# A nanobody against ClpS, mutation by mutation

The surface this nanobody covers is a stretch of β-strands, bordered by helices and loops, on the ATP-dependent Clp protease adapter protein ClpS from Nitrosomonadales. Hydrophobic side chains lie there among charged ones.

Target sequence: MIITMVTKYEDASLLQAERSKIKPPKLYKVLLFNDEFTTMDFVIKVLQTFFSMSHERATHLMLKIHHEGLAICGVYTKDIAETKIEQVSAFAKQHGHPLRCGLEET

Starting nanobody: EVQLVESGGGLVQAGGSLRLSCAASGSTGIRLLRRWYRQAPGKQRELVASIFDSGKTKYVDSVKGRFTISRDNAENTLYLQMNSLKPEDTAVYYCWDLVEGGINRAYWGQGTQVTVSS

In silico complex, binder last:
């Protein structure tokens, strides 16, 4: 997981040298939680649009959110996780849904 | 920054009872969702009970009827009343809070050990 987040470096030999001196960044879970008003179809759309999920996976995760109260949508560095939260929150507000998301340090 | 501290764990005989507490300190915000989790030796951490800001509660099947989650919002304290304890309930118990803010944030407690002897 952490290694995949750092693989944005373009040169493998350079990455190897820099990794010996660089601490891995902290990772954060993006959470999406249930409410009584946001429709199931909207949750599926959010998961597909902002978390790159297939329809099948998004449906499965939507059901988990409904039954368990929340689910982890993805794990990212802090800046990316906060961007996801901002995008989802704005999208939900624009479409009149009270859908809420949150952040949890791994 | 919120800090969560669990207490009330200990050693108890099967059939006994314990009441766990989770006190929150630091910033004060609305708790959107609060939970108890547990982790037995060699197992993954599992959800035990949830309480929503509405007061609605949910439990995993293995503890239904034996455990009760509750809260005191004025004291920012979460409780887990555990009755009819079984050796299978032996675990480290963690509280977990989702706190409302500019960005909603989840926090973990440090855990309290519950050991149920046969």
């Amino acid at each position: 997981m952490i290694i995949t987040m750092v693989t944005k470096y373009e040169d493998a030999s350079l990455l190897q040298a820099e990794r010996s001196k660089i601490k891995p960044p902290k990772l954060y879970k993006v959470l999406l939680f249930n409410d009584e008003f946001t429709t199931m179809d909207f949750v599926i759309k959010v998961l597909q649009t902002f978390f790159s999920m297939s329809h099948e996976r998004a449906t499965h995760l939507m059901l988990k959110i409904h039954h368990e109260g929340l689910a982890i949508c993805g794990v990212y560095t802090k800046d990316i996780a906060e961007t996801k939260i901002e995008q989802v929150s704005a999208f939900a507000k624009q479409h009149g849904h009270p859908l809420r998301c949150g952040l949890e340090e791994t | 920054e919120v800090q969560l501290v669990e207490s009330g764990g200990g050693l108890v005989q099967a059939g006994g009872s314990l009441r766990l507490s989770c006190a929150a300190s630091g910033s004060t915000g609305i708790r959107l969702l609060r939970r108890w989790y547990r982790q037995a030796p060699g197992k993954q951490r599992e959800l035990v009970a949830s309480i929503f800001d509405s007061g609605k509660t949910k439990y995993v099947d293995s503890v239904k009827g034996r455990f009760t989650i509750s809260r005191d919002n004025a004291e920012n304290t979460l409780y887990l009343q555990m009755n009819s304890l079984k050796p299978e309930d032996t675990a480290v118990y963690y509280c977990w809070d989702l706190v409302e803010g500019g960005i909603n944030r989840a926090y973990w407690g440090q855990g309290t050990q519950v050991t149920v002897s046969s």

Numbering runs sequentially along each chain, without an antibody scheme. At the outset, the binder's CDR1 rests against target F33, L70 and R100, CDR2 reaches target H67, G69 and R100, and CDR3 pairs its backbone with target L103.

Nothing here is measured in a lab: every structure and every outcome is computed. Each mutant is made from, and compared with, the best design so far, called the reference. Mutations always refer to the binder.

## L32R + R105E + A106G

Does L32R + R105E + A106G raise, lower or preserve predicted binding? It lowers it sharply, and no reliable complex emerges. In the reference, binder L32 lies against target F33 and R100, R105 forms a salt bridge with target E82, and A106 pairs with the target L103 backbone. Both new charges could meet repulsion, and glycine may loosen the pairing, but these effects cannot be separated.

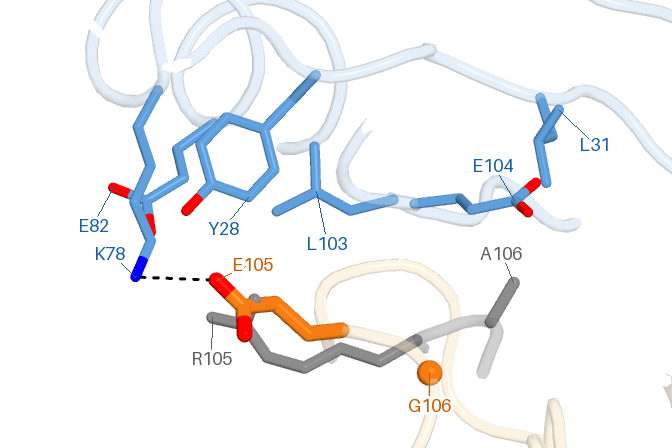
R105E and A106G near target K78, E82, L103 and E104, with old side chains gray, new ones orange and target residues blue. The close-ups each come from a single predicted structure, whose polar contacts are dashed; a bond that most other predictions lack is treated as absent in the text.

## L33M + T57I + L98F

Would you expect L33M + T57I + L98F to damage the interface? No, predicted binding benefits, and this mutant becomes the reference. Binder L33 only grazes target L70, whereas methionine settles against F33, G69 and L70. In CDR3, phenylalanine extends position 98's reach from target F33 to L31 and G102 as well. Position 57 makes no lasting contact either way, and binder R105 trades target E82 for E105. Fuller coverage of the hydrophobic patch probably explains the gain.

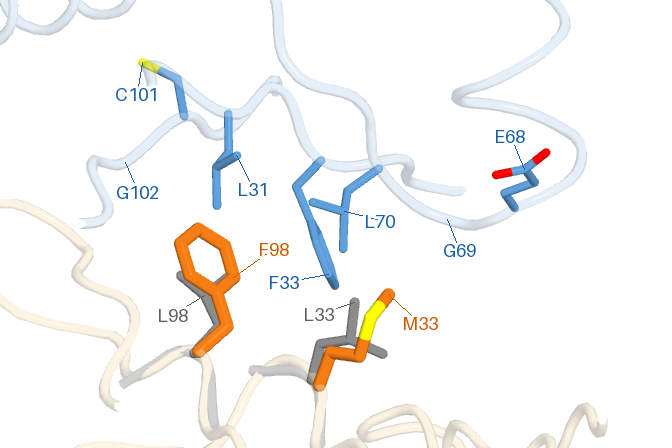
L98F and L33M beside target L31, F33, G69, L70 and G102.

## R35Y + F98Q

Does the R35Y + F98Q mutant gain or lose predicted affinity? It loses a great deal and cannot be placed with confidence. Tyrosine replaces the CDR1 arginine that hydrogen-bonds to the target E68 backbone, while glutamine offers a polar amide to greasy target L31 and F33. Either could be responsible.

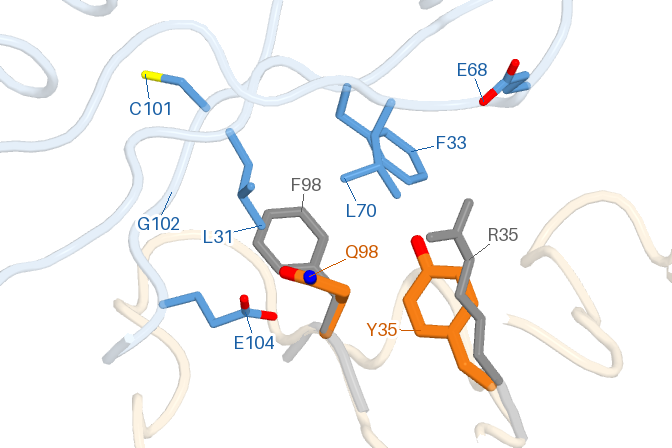
F98Q and R35Y laid onto the reference pose, near target L31, F33, E68 and L70.

## E100V + R105K + A106G

Does E100V + R105K + A106G make the modelled association less stable? Yes, much less, leaving no trustworthy pose. Binder E100 only brushes target R100, but R105 and A106 hold the target strand from L103 to E105. Lysine keeps the charge without arginine's broad, flat tip, and glycine adds flexibility, so this part of CDR3 may lose its grip.

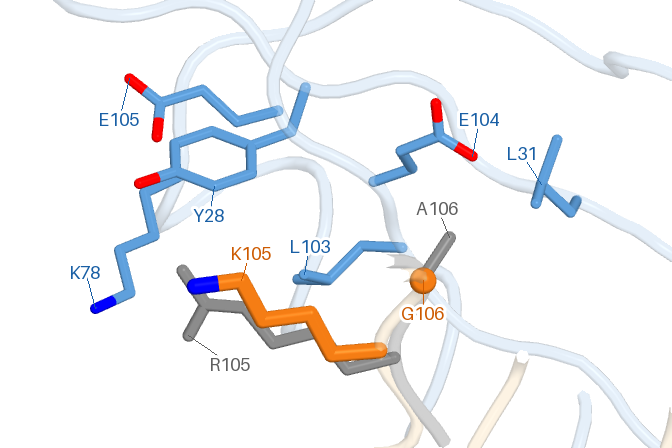
R105K and A106G beside target L103, E104 and E105.

## S54N

What does S54N do to predicted binding: raise, lower or preserve it? It raises it, and the mutation is kept. Neither serine nor asparagine at this CDR2 position touches the target consistently, so the contacts do not explain the gain.

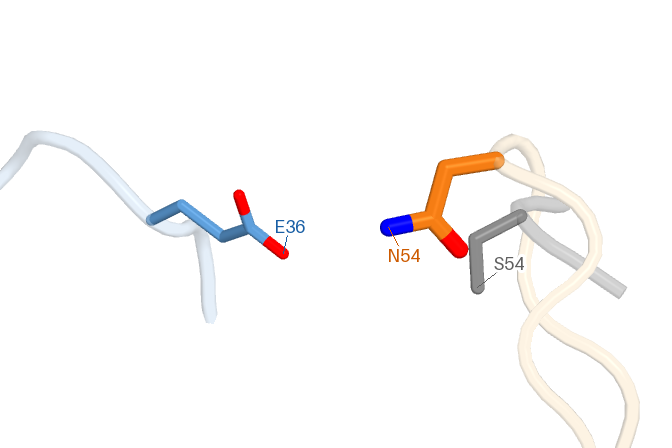
S54N with target E36.

## M33L + E100W

Is M33L + E100W likely to harm the interface? Yes, predicted binding suffers. Leucine keeps target F33 but gives up G69 and L70. Tryptophan leans on target R100, where the glutamate has no stable contact. Meanwhile, binder I103 leaves target I85 and L103, and binder N104 loses its hydrogen bond to the target C101 backbone. The new contact apparently cannot offset these losses.

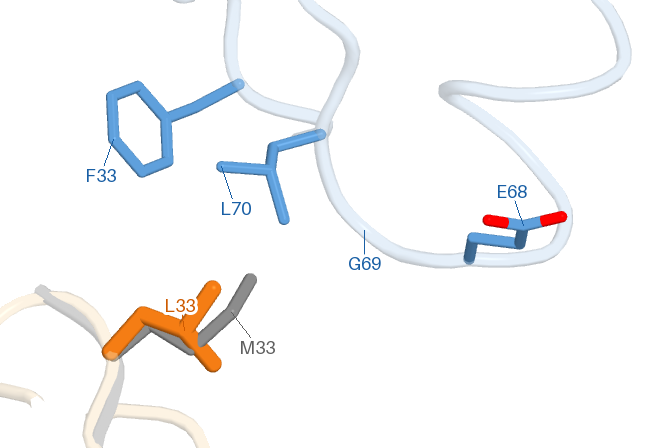
M33L beside target F33, G69 and L70.

## L32V + E100D + N104S

Is affinity predicted to rise or fall with L32V + E100D + N104S? It falls steeply, and the binder's placement becomes uncertain. All three side chains shorten. Binder E100 has no firm partner to lose, but valine may fall short of target F33 and R100, and serine may miss the target C101 backbone that asparagine reaches.

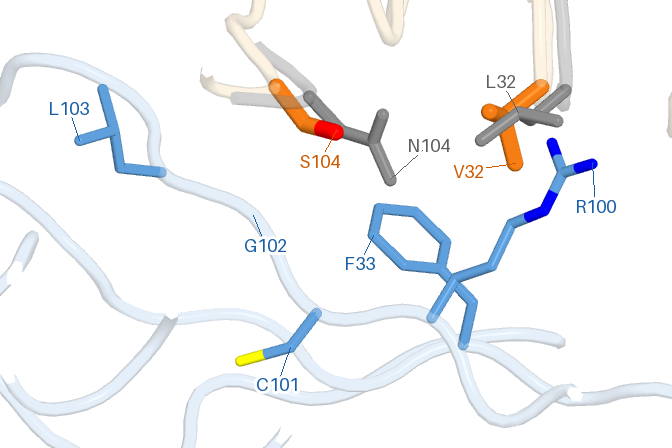
N104S and L32V near target F33, R100, C101 and L103.

## K58E + F98W

Is the computed complex less stable with K58E + F98W? Yes, far less, with no dependable arrangement. Binder K58 donates a hydrogen bond to the target H67 backbone, which glutamate cannot do. Tryptophan stays aromatic but may be too bulky for phenylalanine's place against target L31, F33 and G102.

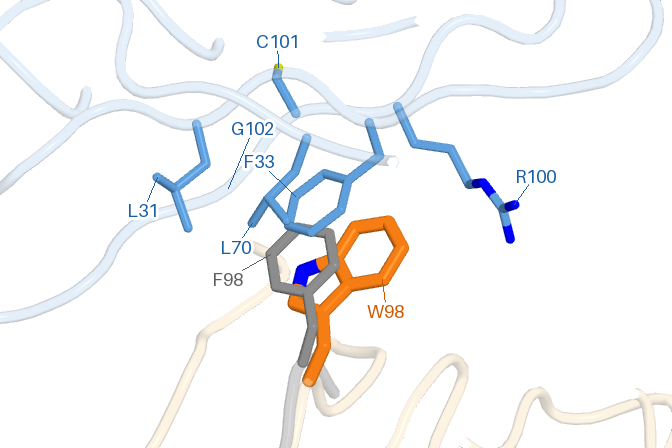
F98W beside target L31, F33 and G102.

## M33L + N54S + F98L

Should M33L + N54S + F98L raise, lower or preserve binding? The prediction is that it lowers it greatly. All three restore starting residues. Binder L33 now just skims target F33, L98 keeps F33 but loses L31 and G102, and position 54 still has no regular partner. Binder I103 also leaves target I85, while R105 comes off target L103 and regains E82. Thinner hydrophobic packing is a plausible cause.

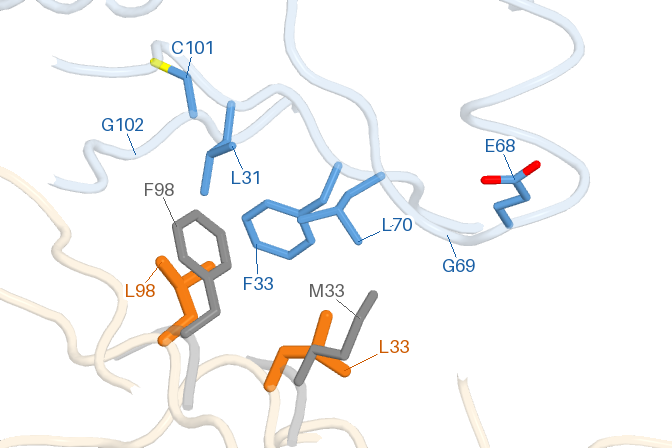
F98L and M33L near target L31, F33, L70 and G102.

## I103E

Can you tell whether I103E damages the interface? It does: predicted binding weakens. This CDR3 isoleucine nestles against target E82, I85 and L103, whereas glutamate only brushes L103. Binder N104 also loses its bond to target C101. New contacts, from binder K58 to the target H66 backbone and from W96 to target L31, seem not to compensate here.

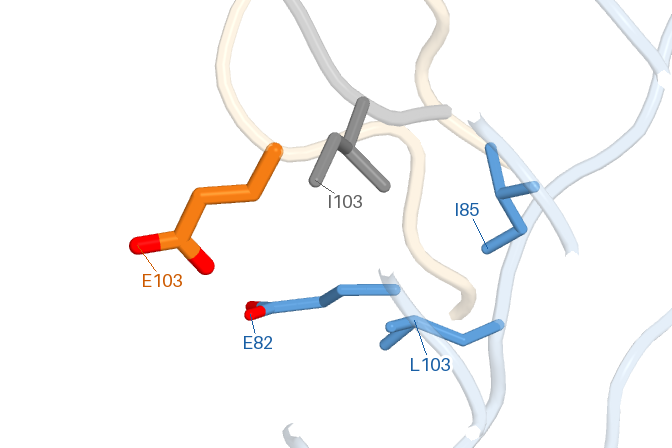
I103E beside target E82, I85 and L103.

## F52I + N54T + N104G

Does F52I + N54T + N104G gain or lose affinity in the prediction? It loses heavily. In CDR2, the light touch of F52 on target G69 disappears, and position 54 remains without a steady partner. Binder G104 keeps the backbone pairing with target L103 but loses the bond to C101, and binder M33 slips off target L70. Several small losses may be adding up.

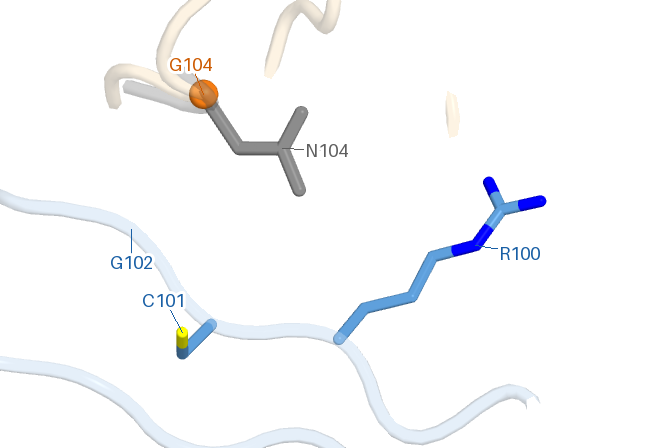
N104G near target R100, C101 and G102.

## L32D + R105K

Does L32D + R105K destabilize the predicted association? Yes, severely, and no convincing pose remains. Aspartate might seem a partner for target R100, but it replaces a leucine that also covers target F33, where burying a charge would be costly. Lysine may also match binder R105's contacts with target L103 and E105 poorly.

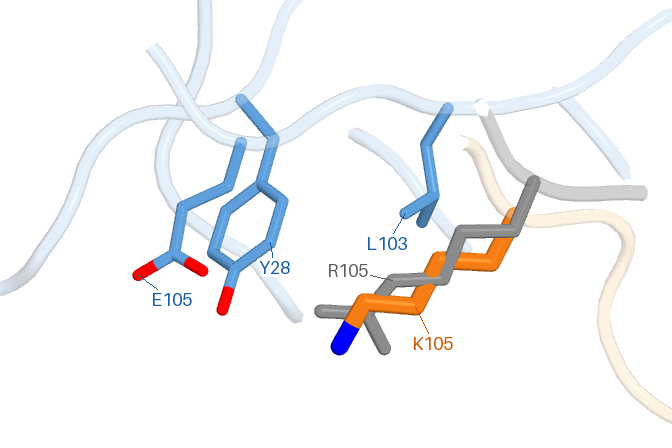
R105K beside target Y28, L103 and E105.

## G29S + I103E

Does G29S + I103E raise predicted binding, lower it or leave it alone? It raises it, and both mutations carry forward. Binder E103 gives up isoleucine's contacts, N104 again loses target C101, and W96 again gains target L31. Since I103E alone does worse against the same reference, G29S makes the difference. Yet position 29 has no steady target contact before or after. Serine might restrain CDR1, but the contacts offer no explanation.

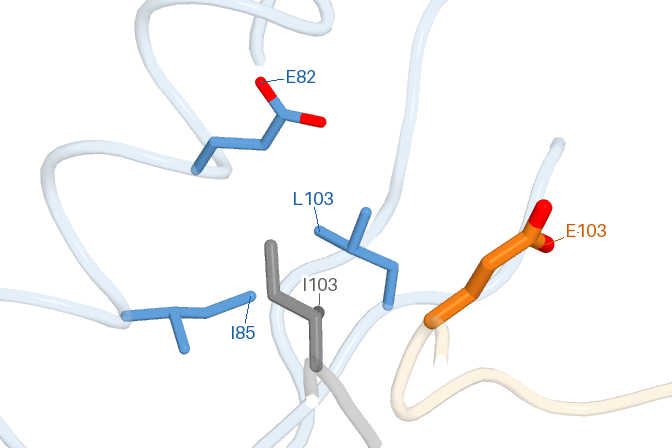
I103E with target E82, I85 and L103.

## K58S + N104R

Would K58S + N104R hurt the interface? No, binding is predicted to benefit, and this is the new reference. Serine surrenders binder K58's hydrogen bonds to the backbone of target H66 and H67. Arginine keeps the backbone pairing with target L103 and reaches a helix, adding a salt bridge to target E86 and a hydrogen bond to S89. Those bonds are the likelier source of the gain, though neither mutation is tested alone.

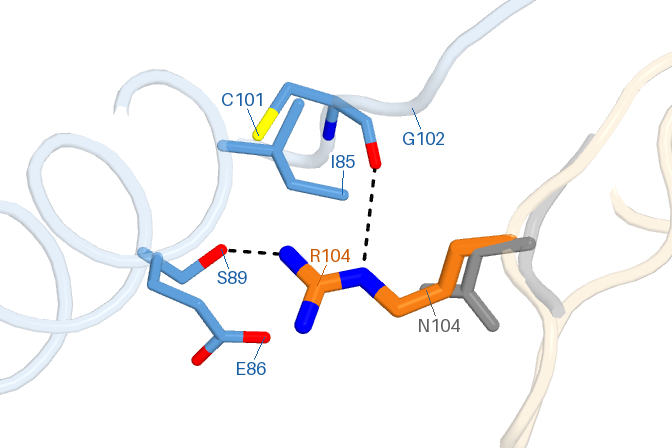
N104R beside target I85, E86 and S89.

## F98L + R104Y

Does F98L + R104Y gain or lose predicted affinity against this reference? It loses a lot, and its position on the target is unresolved. Leucine offers less surface than the ring covering target F33 and G102, and uncharged tyrosine cannot replace the salt bridge to target E86. Both may contribute.

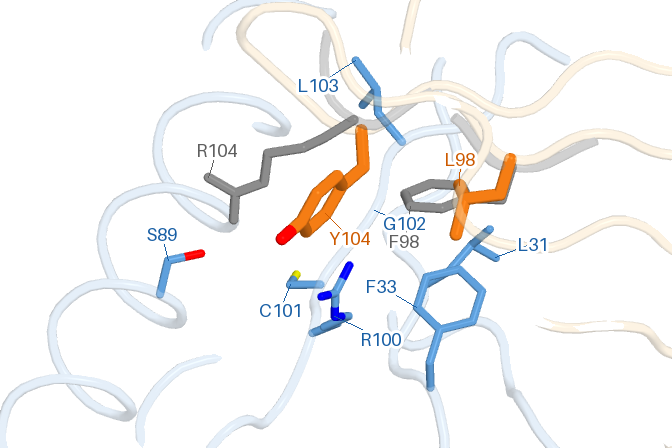
R104Y and F98L near target F33, S89 and G102.

## E100R + R104N

Does E100R + R104N leave the modelled association less stable? Yes, by a wide margin. In the current reference, binder E100 forms a salt bridge with target R100. Arginine still lies against that residue, but puts positive charge beside positive charge. Binder N104 retains the backbone pairing while losing target E86 and S89. Losing both salt bridges probably accounts for the drop.

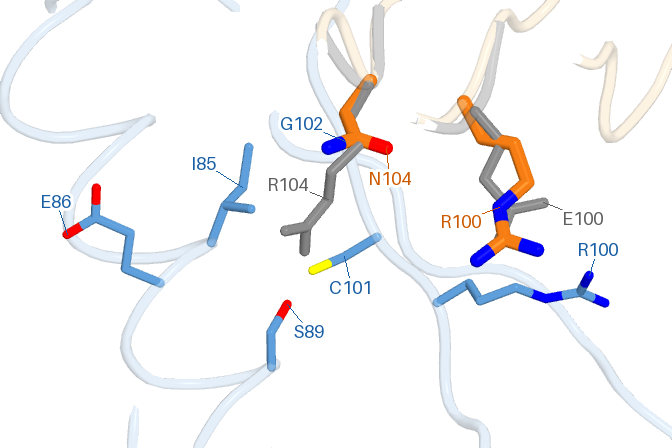
R104N and E100R near target E86, S89 and R100.

## N54H + R104K + A106E

Which way does N54H + R104K + A106E move predicted binding? Far down, with no credible pose. Binder N54 only grazes target E36, so it has little direct contact to lose. Lysine may fail to span target E86 and S89 as arginine does, and glutamate replaces an alanine lying against target E104, inviting repulsion.

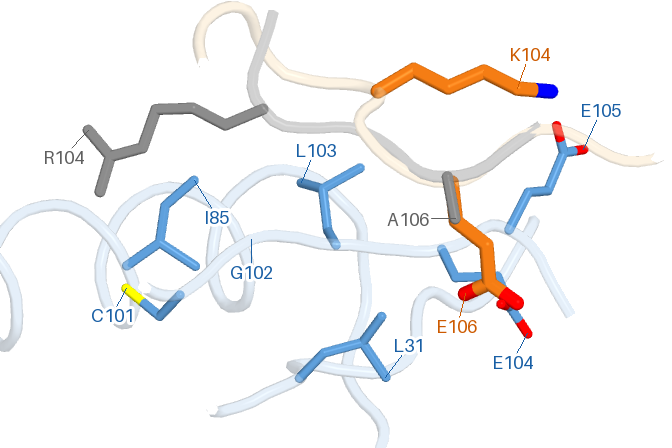
R104K and A106E laid onto the reference pose, near target I85, L103 and E104.

## F98M

Would you expect F98M to damage the interface? Yes, predicted binding suffers badly, and no reliable complex forms. This mutation stands alone, so the loss belongs to position 98. Methionine is hydrophobic too, which suggests that the surface over target F33 and G102 favors the shape of a flat, rigid ring.

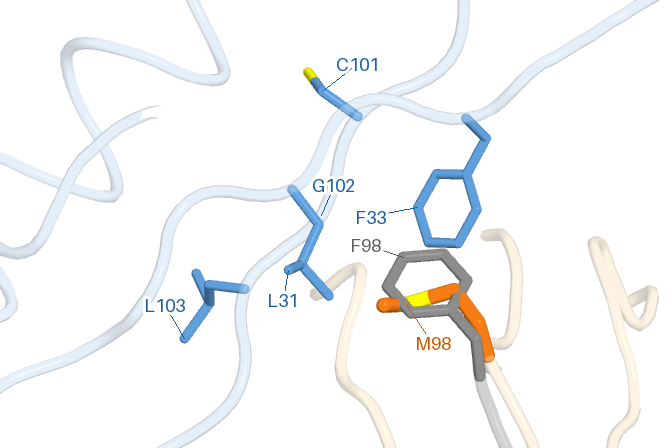
F98M beside target L31, F33 and G102.

## L32M + F98S

Does the L32M + F98S mutant gain or lose computed affinity? It loses substantially and cannot be positioned with confidence. Both binder positions rest on target F33. Methionine preserves the hydrophobic character of L32, while small, polar serine removes the ring altogether. Given F98M, serine is the stronger suspect, although L32M is not cleared.

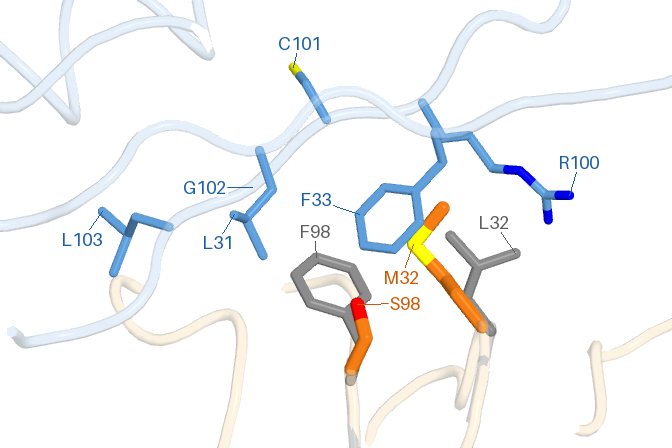
F98S and L32M laid onto the reference pose, near target F33, R100 and G102.

## What this ClpS surface wants

The best design carries G29S + L33M + S54N + T57I + K58S + L98F + I103E + N104R. It is predicted to bind far better than the start, with a confidently modelled interface.

Final nanobody: EVQLVESGGGLVQAGGSLRLSCAASGSTSIRLMRRWYRQAPGKQRELVASIFDNGKISYVDSVKGRFTISRDNAENTLYLQMNSLKPEDTAVYYCWDFVEGGERRAYWGQGTQVTVSS

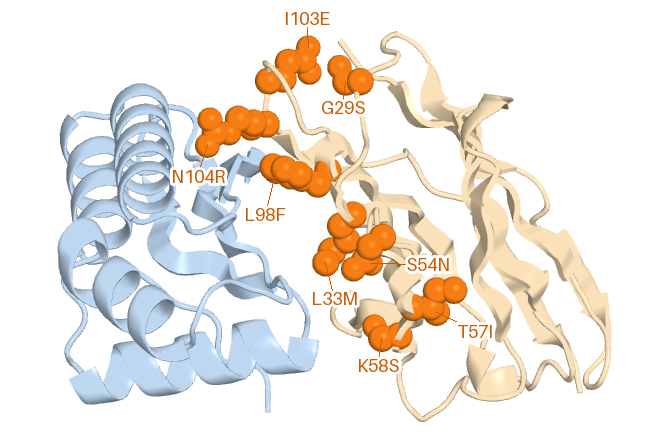
The final complex, with the target pale blue, the binder pale orange and side chains that differ from the start as orange spheres.

The predictions favor close hydrophobic cover over target L31, F33 and L70, supplied by binder L32, M33, W96 and F98. Phenylalanine at 98 has the clearest support, while the case for leucine at 32 and methionine at 33 rests on combined mutations.

They also favor backbone pairing with target L103 through binder positions 104 and 106, surrounded by complementary charges. Binder R104 meets target E86 and S89, R105 meets target E105, and D53 and E100 meet target R100. Hydrogen bonds from binder R35 to the target E68 backbone and from W96 to target E104 add to the hold. Binder S29 and N54 help for reasons the contacts do not reveal, and E103 is an improvement only in the company of S29.

The predictions argue against giving up the ring at 98, putting polar groups on the hydrophobic patch, or placing like charges opposite target R100 or E104. Glycine at 104 or 106 and lysine in place of either CDR3 arginine also appear only in much weaker predicted binders, though always alongside other mutations that may share the blame.